Fitting a nanobody to a Chryseobacterium Rieske domain-containing protein

The surface this nanobody covers is formed by strands and loops from both ends of the target sequence, a Rieske domain-containing protein from Chryseobacterium. Isoleucines, valines and aromatic residues lie there alongside a histidine and several glutamates.

Target sequence: MASWEEIKEGEAKVIKHEGESFAVYKEKEGKIHVLKSTCPHVHCEVRWNSAELSWDCPCHGSRFNVNGKMLTGPTVKDLQRIDIEEGE

Starting nanobody: QVQLAESGGGLVQPGGSLRLSCSASGGAFLFLSRGWYRQAPGKQRELVASIILYDGGRTNYADSVKGRFTISRDNVEKRVYLEMNNLKPEDTAVYYCNAEGIFGEYWGQGTQVTVSS

Predicted complex (target, then binder):
Amino acid sequence: MASWEEIKEGEAKVIKHEGESFAVYKEKEGKIHVLKSTCPHVHCEVRWNSAELSWDCPCHGSRFNVNGKMLTGPTVKDLQRIDIEEGE
Amino acid sequence: QVQLAESGGGLVQPGGSLRLSCSASGGAFLFLSRGWYRQAPGKQRELVASIILYDGGRTNYADSVKGRFTISRDNVEKRVYLEMNNLKPEDTAVYYCNAEGIFGEYWGQGTQVTVSS
């Protein structure tokens, strides 16, 4: 049986699937945001910043909000938002 | 919790067709992919078909079923299907629905498909 843990409200996690990485954030209200976690600038993996509620690229300082919108460059592209199959 | 349920299995003659269905229910889930596996007696479980639920819905098929089987999904009903055409005796197996979620993997209990004269 595969083992996994549910992400808690207010928490974020990077997960991998089929060679892709995903930045997952669960809001306090339970809504889940899934983004591709690779920064468009130099393809570094973003890291969660719990103080700012942002995904931060450690390579050149790009920052993105939970919806993947760029907050701070040097990238000029957002992180791709992923619509996955959800149950109620 | 989340449960997958297969339907549509049965006995069919060689050359026949079946359509398997898999539903997901029983709670909140976040799936990245859905798939079908099969296991014949004395053999290892093998991937039959899969579909990625992001990036436009990429599909994969085992070589032994390409051109005969088709995986598809209904996102409104949260169902995935396996349409099986030109069935052969070697397709006889228990067919399992699978889903890979953000936090883990889910399996159905399986449905028997028997292809025999």

All structures and binding effects here are computed rather than measured, and they could be mistaken. Residues are numbered sequentially along each chain, not by an antibody scheme. Each step mutates the parent sequence, meaning the best design so far, and is compared with it.

1. Problem: Is predicted binding enhanced by I102L, in the binder's CDR3 loop? Solution: No, it is essentially unaltered. Leucine moves the side-chain branch one carbon outward while keeping its size and hydrophobicity. Neither design can be placed reliably on the target, so there are no contacts to compare, and the starting design remains the parent sequence.

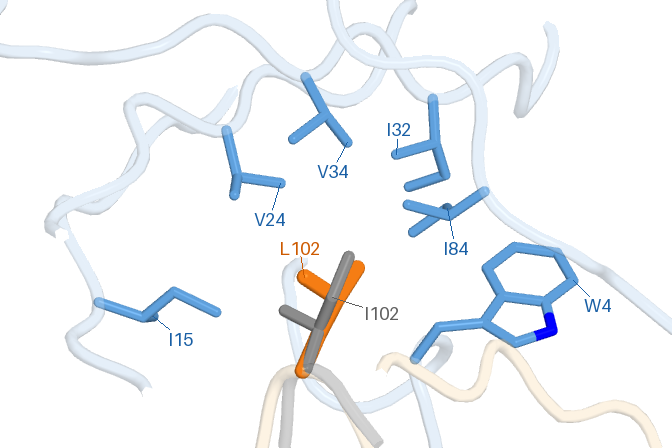
I102L with target Ile15, Val24 and Ile84, showing the old side chain in gray, the new in orange and target residues in blue. Dashes in these pictures mark polar contacts in a single prediction; only those that persist from model to model count as bonds in the text.

2. Problem: Does L30F, in CDR1, make the binder stick better in the model? Solution: Yes, it improves predicted binding. The nanobody now adopts a credible position, with its Phe30 resting against target Ile32, Ile84 and Glu86. The broad ring probably covers the two isoleucines more fully than leucine can. L30F is carried forward.

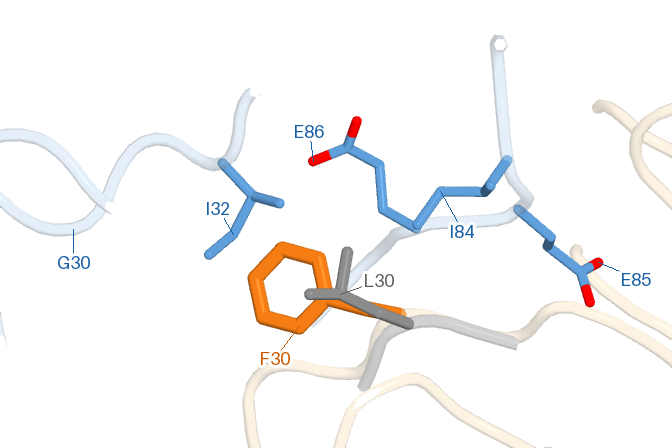
L30F beside target Ile32, Ile84 and Glu86.

3. Problem: Does F31L, the next position in CDR1, leave predicted binding intact? Solution: No, it is expected to impair binding. Binder Phe31 lies against target Glu85, and their backbones share a hydrogen bond. With leucine, the placement of the whole nanobody becomes uncertain. Leucine could form the same backbone bond, which suggests that the ring helps hold this segment in place.

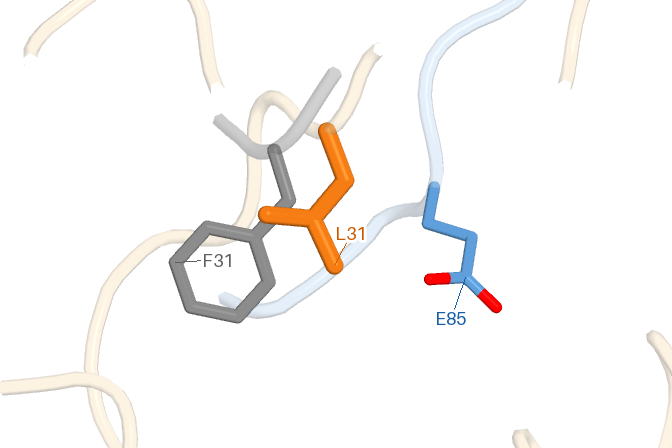
F31L next to target Glu85.

4. Problem: Does modelled binding survive G27L, in CDR1, intact? Solution: No, it weakens. Binder Gly27 only grazes target Gly87 and Glu88, and leucine grazes just Glu88. Elsewhere, binder Phe103 gains contact with target Glu5, while binder Ile102 loses target Ile84. The added hydrophobic bulk finds no partner and may shift the binder.

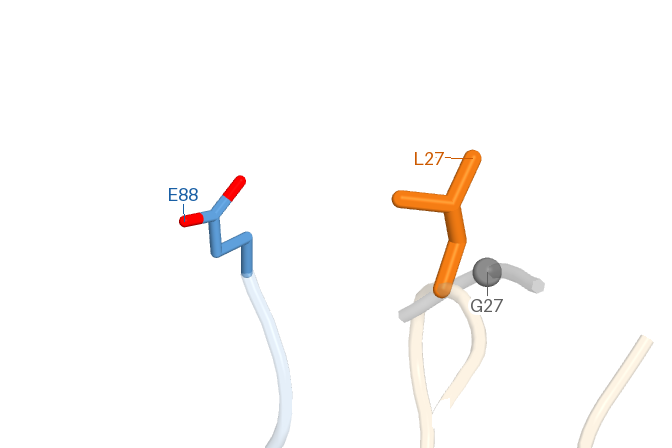
G27L near target Glu88.

5. Problem: Does F29R, in CDR1, leave predicted binding better or worse than in the parent sequence? Solution: Worse. Binder Phe29 lies along target Glu85, Glu86 and Gly87, with a backbone hydrogen bond to Gly87. Arginine keeps that bond and adds another to the Glu86 backbone, but gives up packing against both glutamates and forms no salt bridge. A flat ring seems more useful here than a positive charge.

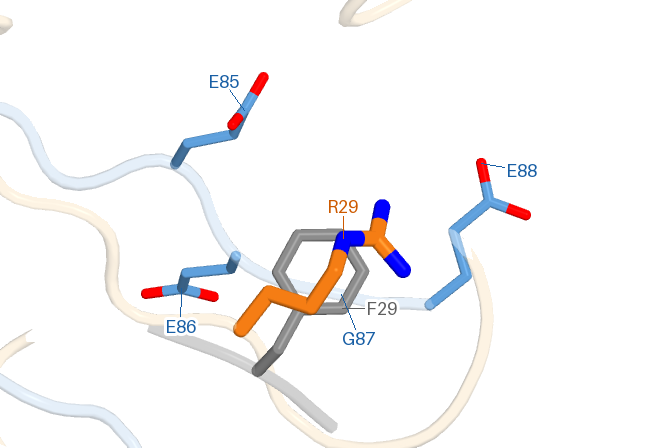
F29R along the target stretch from Glu85 to Glu88.

6. Problem: Is computed binding enhanced by S33L, in CDR1? Solution: No, it is diminished. Binder Ser33 hydrogen-bonds to target His17, whereas leucine has no hydroxyl and makes no lasting contact. Binder Leu32 gains target Phe22, but binder Tyr54 loses its hold on His17, and binder Lys78 leaves target Glu85. A small polar residue appears to support the arrangement around the histidine.

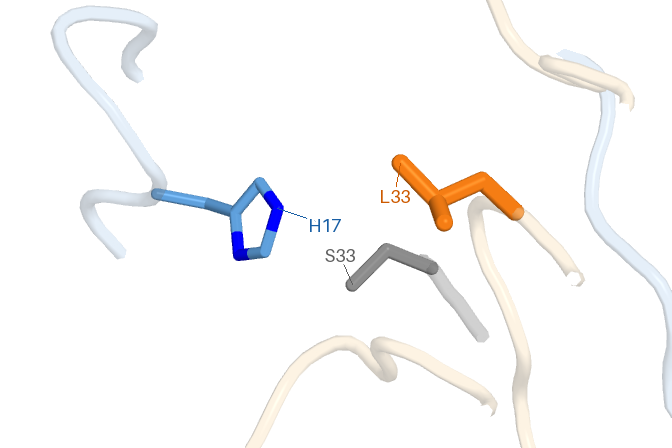
S33L beside target His17.

7. Problem: Is I102L/F103W, in CDR3, expected to make the binder stick better? Solution: Yes, predicted binding improves. Binder Leu102 meets target Ile15, Val24 and Ile84, just as isoleucine does. Binder Trp103 retains phenylalanine's contacts with target Glu6 and Ile7, reaches target Ile32 and forms a backbone hydrogen bond with target Trp4. Further off, binder Phe29 gains target Glu88, binder Tyr54 bonds to the target His17 backbone, and binder Arg73 forms a salt bridge with target Glu85. The larger ring is a plausible cause, but neither mutation is tested alone in this parent sequence. Both are carried forward.

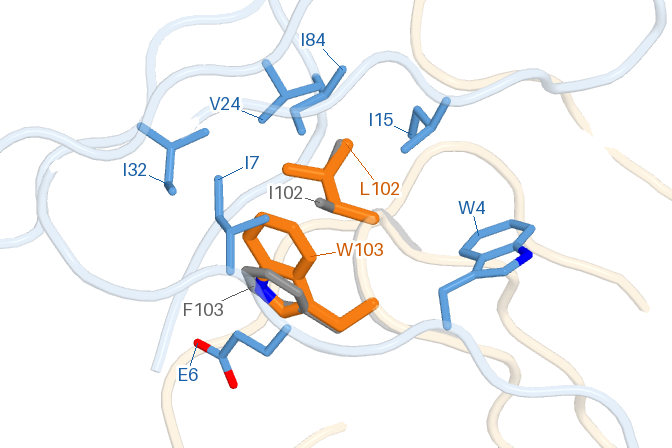
I102L/F103W among target Trp4, Glu6, Ile7, Ile15, Val24, Ile32 and Ile84.

8. Problem: Does G27R/Y54H, spanning CDR1 and CDR2, leave predicted binding intact? Solution: No, it is severely impaired. Binder Arg27 merely brushes target Glu88. Binder Tyr54 fits against target His17, Phe22 and Ile82 and hydrogen-bonds to both the side chain and backbone of His17; histidine keeps only the side-chain bond and the Phe22 contact. Binder Phe29, Ser33 and Leu102 also lose contacts. The smaller ring may be costly, although the two mutations cannot be separated.

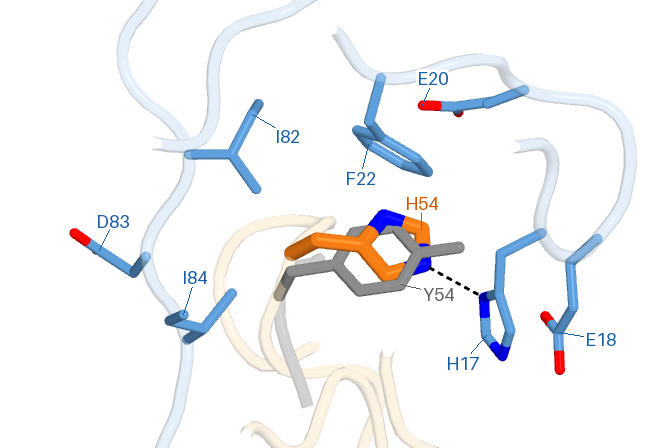
Y54H with target His17, Phe22 and Ile82.

9. Problem: Does modelled binding survive G27N intact? Solution: No, it weakens. Asparagine only skims target Glu88, and binder Phe29 loses its contact with that residue. Since a polar and a nonpolar replacement both fare worse, CDR1 may need the backbone freedom of glycine.

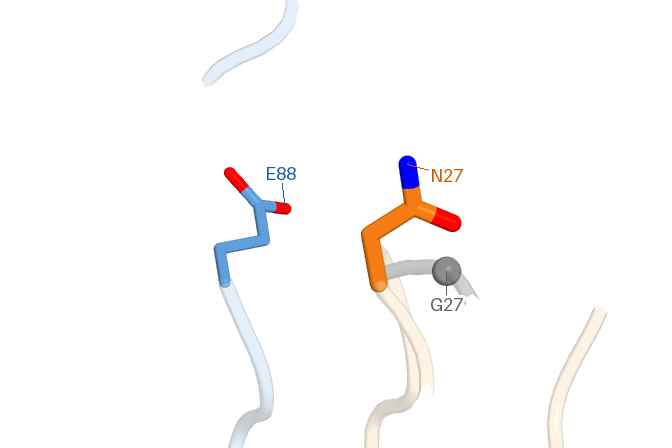
G27N near target Glu88.

10. Problem: Is predicted binding better or worse with L102M than with the parent sequence? Solution: Far worse. Methionine keeps leucine's contacts with target Ile15, Val24 and Ile84 and even reaches target Val34. However, binder Trp103 loses its backbone bond to target Trp4 and its contact with target Ile32, while binder Ser33 loses its bond to target His17. The longer, unbranched chain may unsettle the surrounding interface.

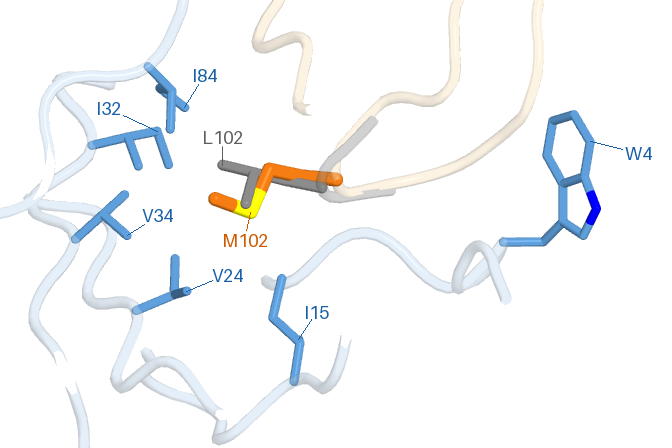
L102M among target Ile15, Val24, Val34 and Ile84.

11. Problem: Is computed binding enhanced by F29H? Solution: No, it is essentially unaltered. Histidine still lies along target Glu85, Glu86 and Gly87 and keeps the backbone bond to Gly87. It loses Glu88 but hydrogen-bonds to Glu85, and binder Tyr106 gains target Trp4. Taken with the arginine result, this suggests that ring shape is what counts. The parent sequence keeps Phe29.

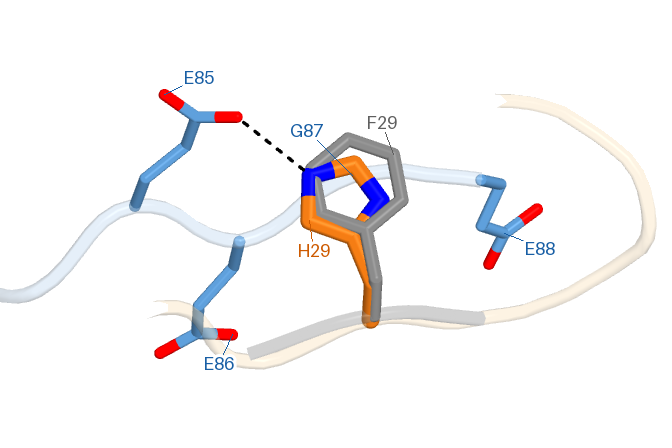
F29H along target Glu85, Glu86, Gly87 and Glu88.

12. Problem: Does G104Y, in CDR3, make the binder stick better in the model? Solution: No, predicted binding stays roughly where it was. Binder Gly104 has only glancing contact with target Ser3 and Trp4, whereas tyrosine leans on target Glu6 and hydrogen-bonds to it. Meanwhile, binder Trp103 trades target Ile32 for Glu5, so gain and loss may cancel. The mutation is not kept.

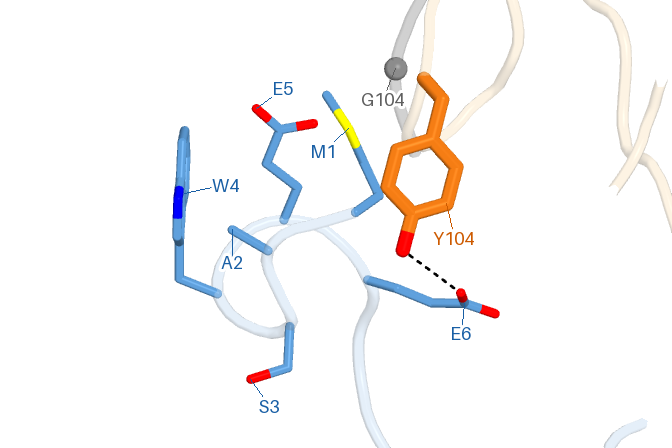
G104Y beside target Ser3, Trp4, Glu5 and Glu6.

13. Problem: Does F30Y/L102W leave predicted binding intact? Solution: No, it is greatly impaired. In the parent sequence, binder Phe30 and Leu102 both touch target Ile84 within a nonpolar patch; the variant has no dependable placement. A hydroxyl may be poorly accommodated there, or tryptophan may be too large, but neither mutation can be blamed alone.

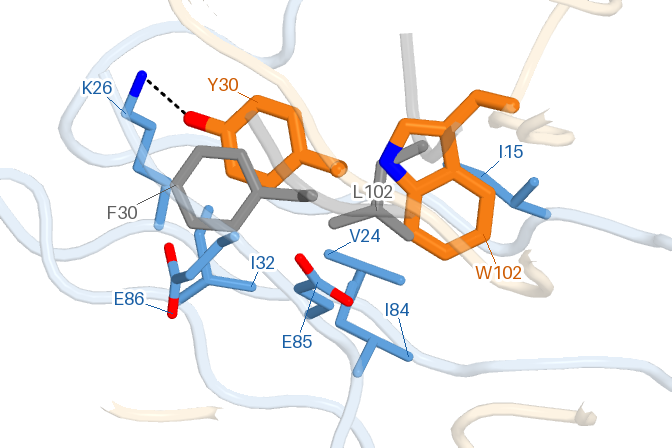
F30Y/L102W with target Ile15, Val24, Ile32 and Ile84.

14. Problem: Does modelled binding survive G101N, in CDR3, intact? Solution: No, it weakens sharply. Binder Gly101 scarcely meets target Trp4, yet asparagine leaves the nanobody without a well-defined position. Direct contacts do not explain this. Glycine may allow the loop shape that presents binder Leu102 and Trp103.

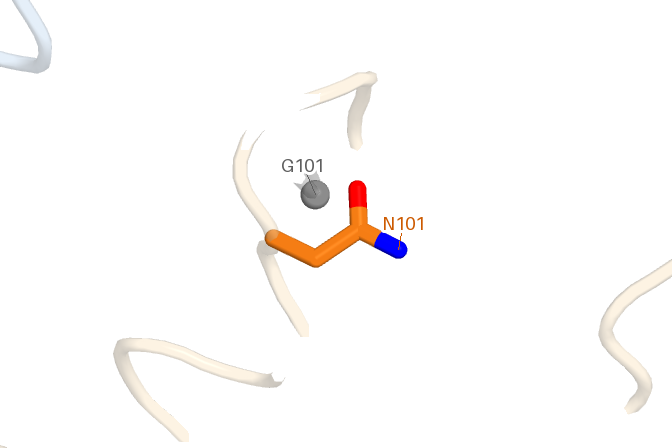
G101N, with no target residue close enough to be drawn.

15. Problem: Does F31V/L102M leave predicted binding better or worse than in the parent sequence? Solution: Far worse. Binder Val31 keeps the backbone bond to target Glu85 but lacks the ring's packing, and binder Met102 again reaches target Val34. A salt bridge to Glu85 passes from binder Arg34 to Lys78, binder Phe29 loses target Glu86 and Glu88, and binder Asp55 approaches the similarly charged target Glu20. L102M is very damaging alone, so the share due to F31V is unknown.

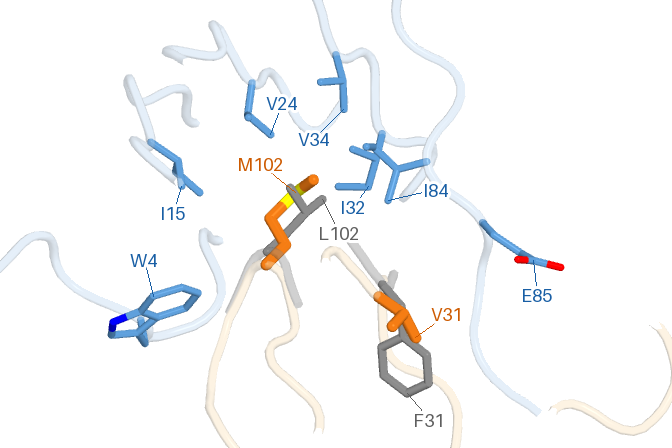
F31V/L102M with target Ile15, Val24, Val34, Ile84 and Glu85.

16. Problem: Is computed binding enhanced by L53V, in CDR2? Solution: Yes, it is enhanced. Binder Leu53 touches target Glu85, while the shorter valine touches Ile84 as well. The compact side chain may let CDR2 settle closer to the nonpolar patch, apparently outweighing any repulsion as binder Asp55 nears target Glu20. L53V is carried forward.

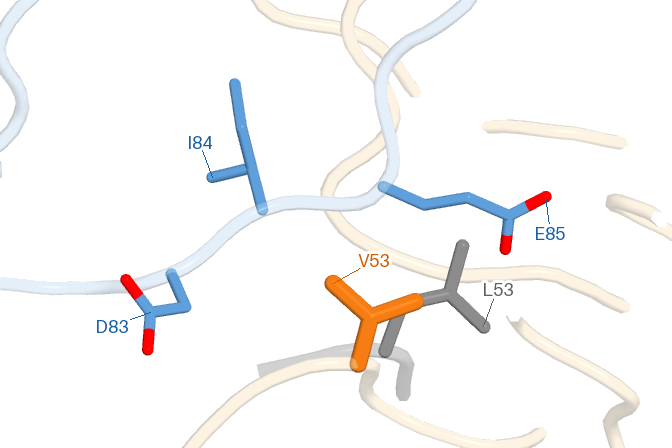
L53V beside target Asp83, Ile84 and Glu85.

17. Problem: Is F31H expected to make the binder stick better? Solution: No, it makes predicted binding much worse. Histidine preserves both the packing and the backbone bond that binder Phe31 makes with target Glu85, and adds a hydrogen bond to it. These contacts do not account for the loss. Together with the leucine result, it suggests that this position needs a side chain both aromatic and nonpolar.

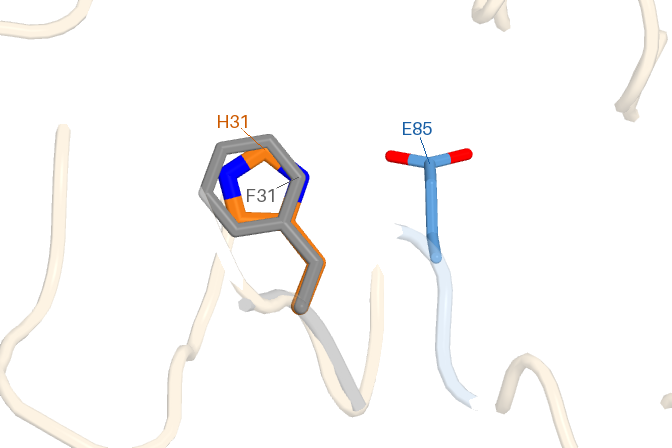
F31H next to target Glu85.

The best design overall carries L30F/L53V/I102L/F103W. It is predicted to bind far better than the starting nanobody, with moderate confidence in the modelled interface.

Final nanobody: QVQLAESGGGLVQPGGSLRLSCSASGGAFFFLSRGWYRQAPGKQRELVASIIVYDGGRTNYADSVKGRFTISRDNVEKRVYLEMNNLKPEDTAVYYCNAEGLWGEYWGQGTQVTVSS

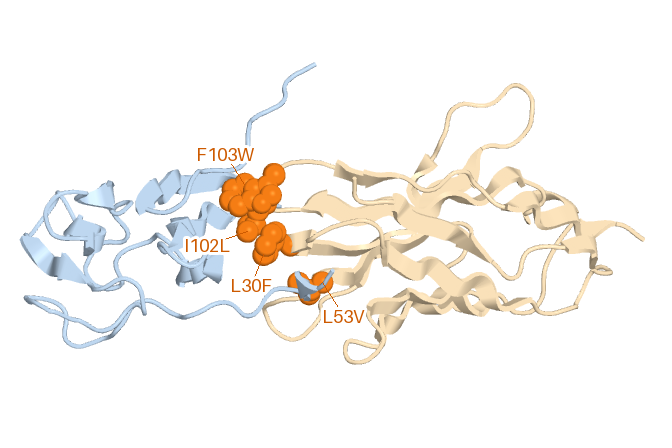
The whole final complex, with the target in pale blue, the binder in pale orange and the side chains that differ from the start as orange spheres.

The predictions favor a binder that covers the target's nonpolar patch with closely fitted side chains. These are Phe30 against target Ile32 and Ile84, a compact Val53 against target Ile84 and Glu85, and a branched Leu102 against target Ile15, Val24 and Ile84, paired with Trp103 over target Glu6, Ile7 and Ile32.

Along the target's acidic end, they favor backbone hydrogen bonds accompanied by rings: phenylalanine or histidine at binder position 29, and phenylalanine at 31. Binder Arg34 and Arg73 supply salt bridges to target Glu85. Around target His17, the favored design keeps the hydrogen-bonding side chains of binder Ser33 and Tyr54.

On the binder, the predictions argue against replacing Gly27 or Gly101, and against arginine at 29, leucine or histidine at 31, leucine at 33 and methionine at 102. An extra contact or hydrogen bond is not enough reason to keep a mutation, especially when existing contacts are lost elsewhere.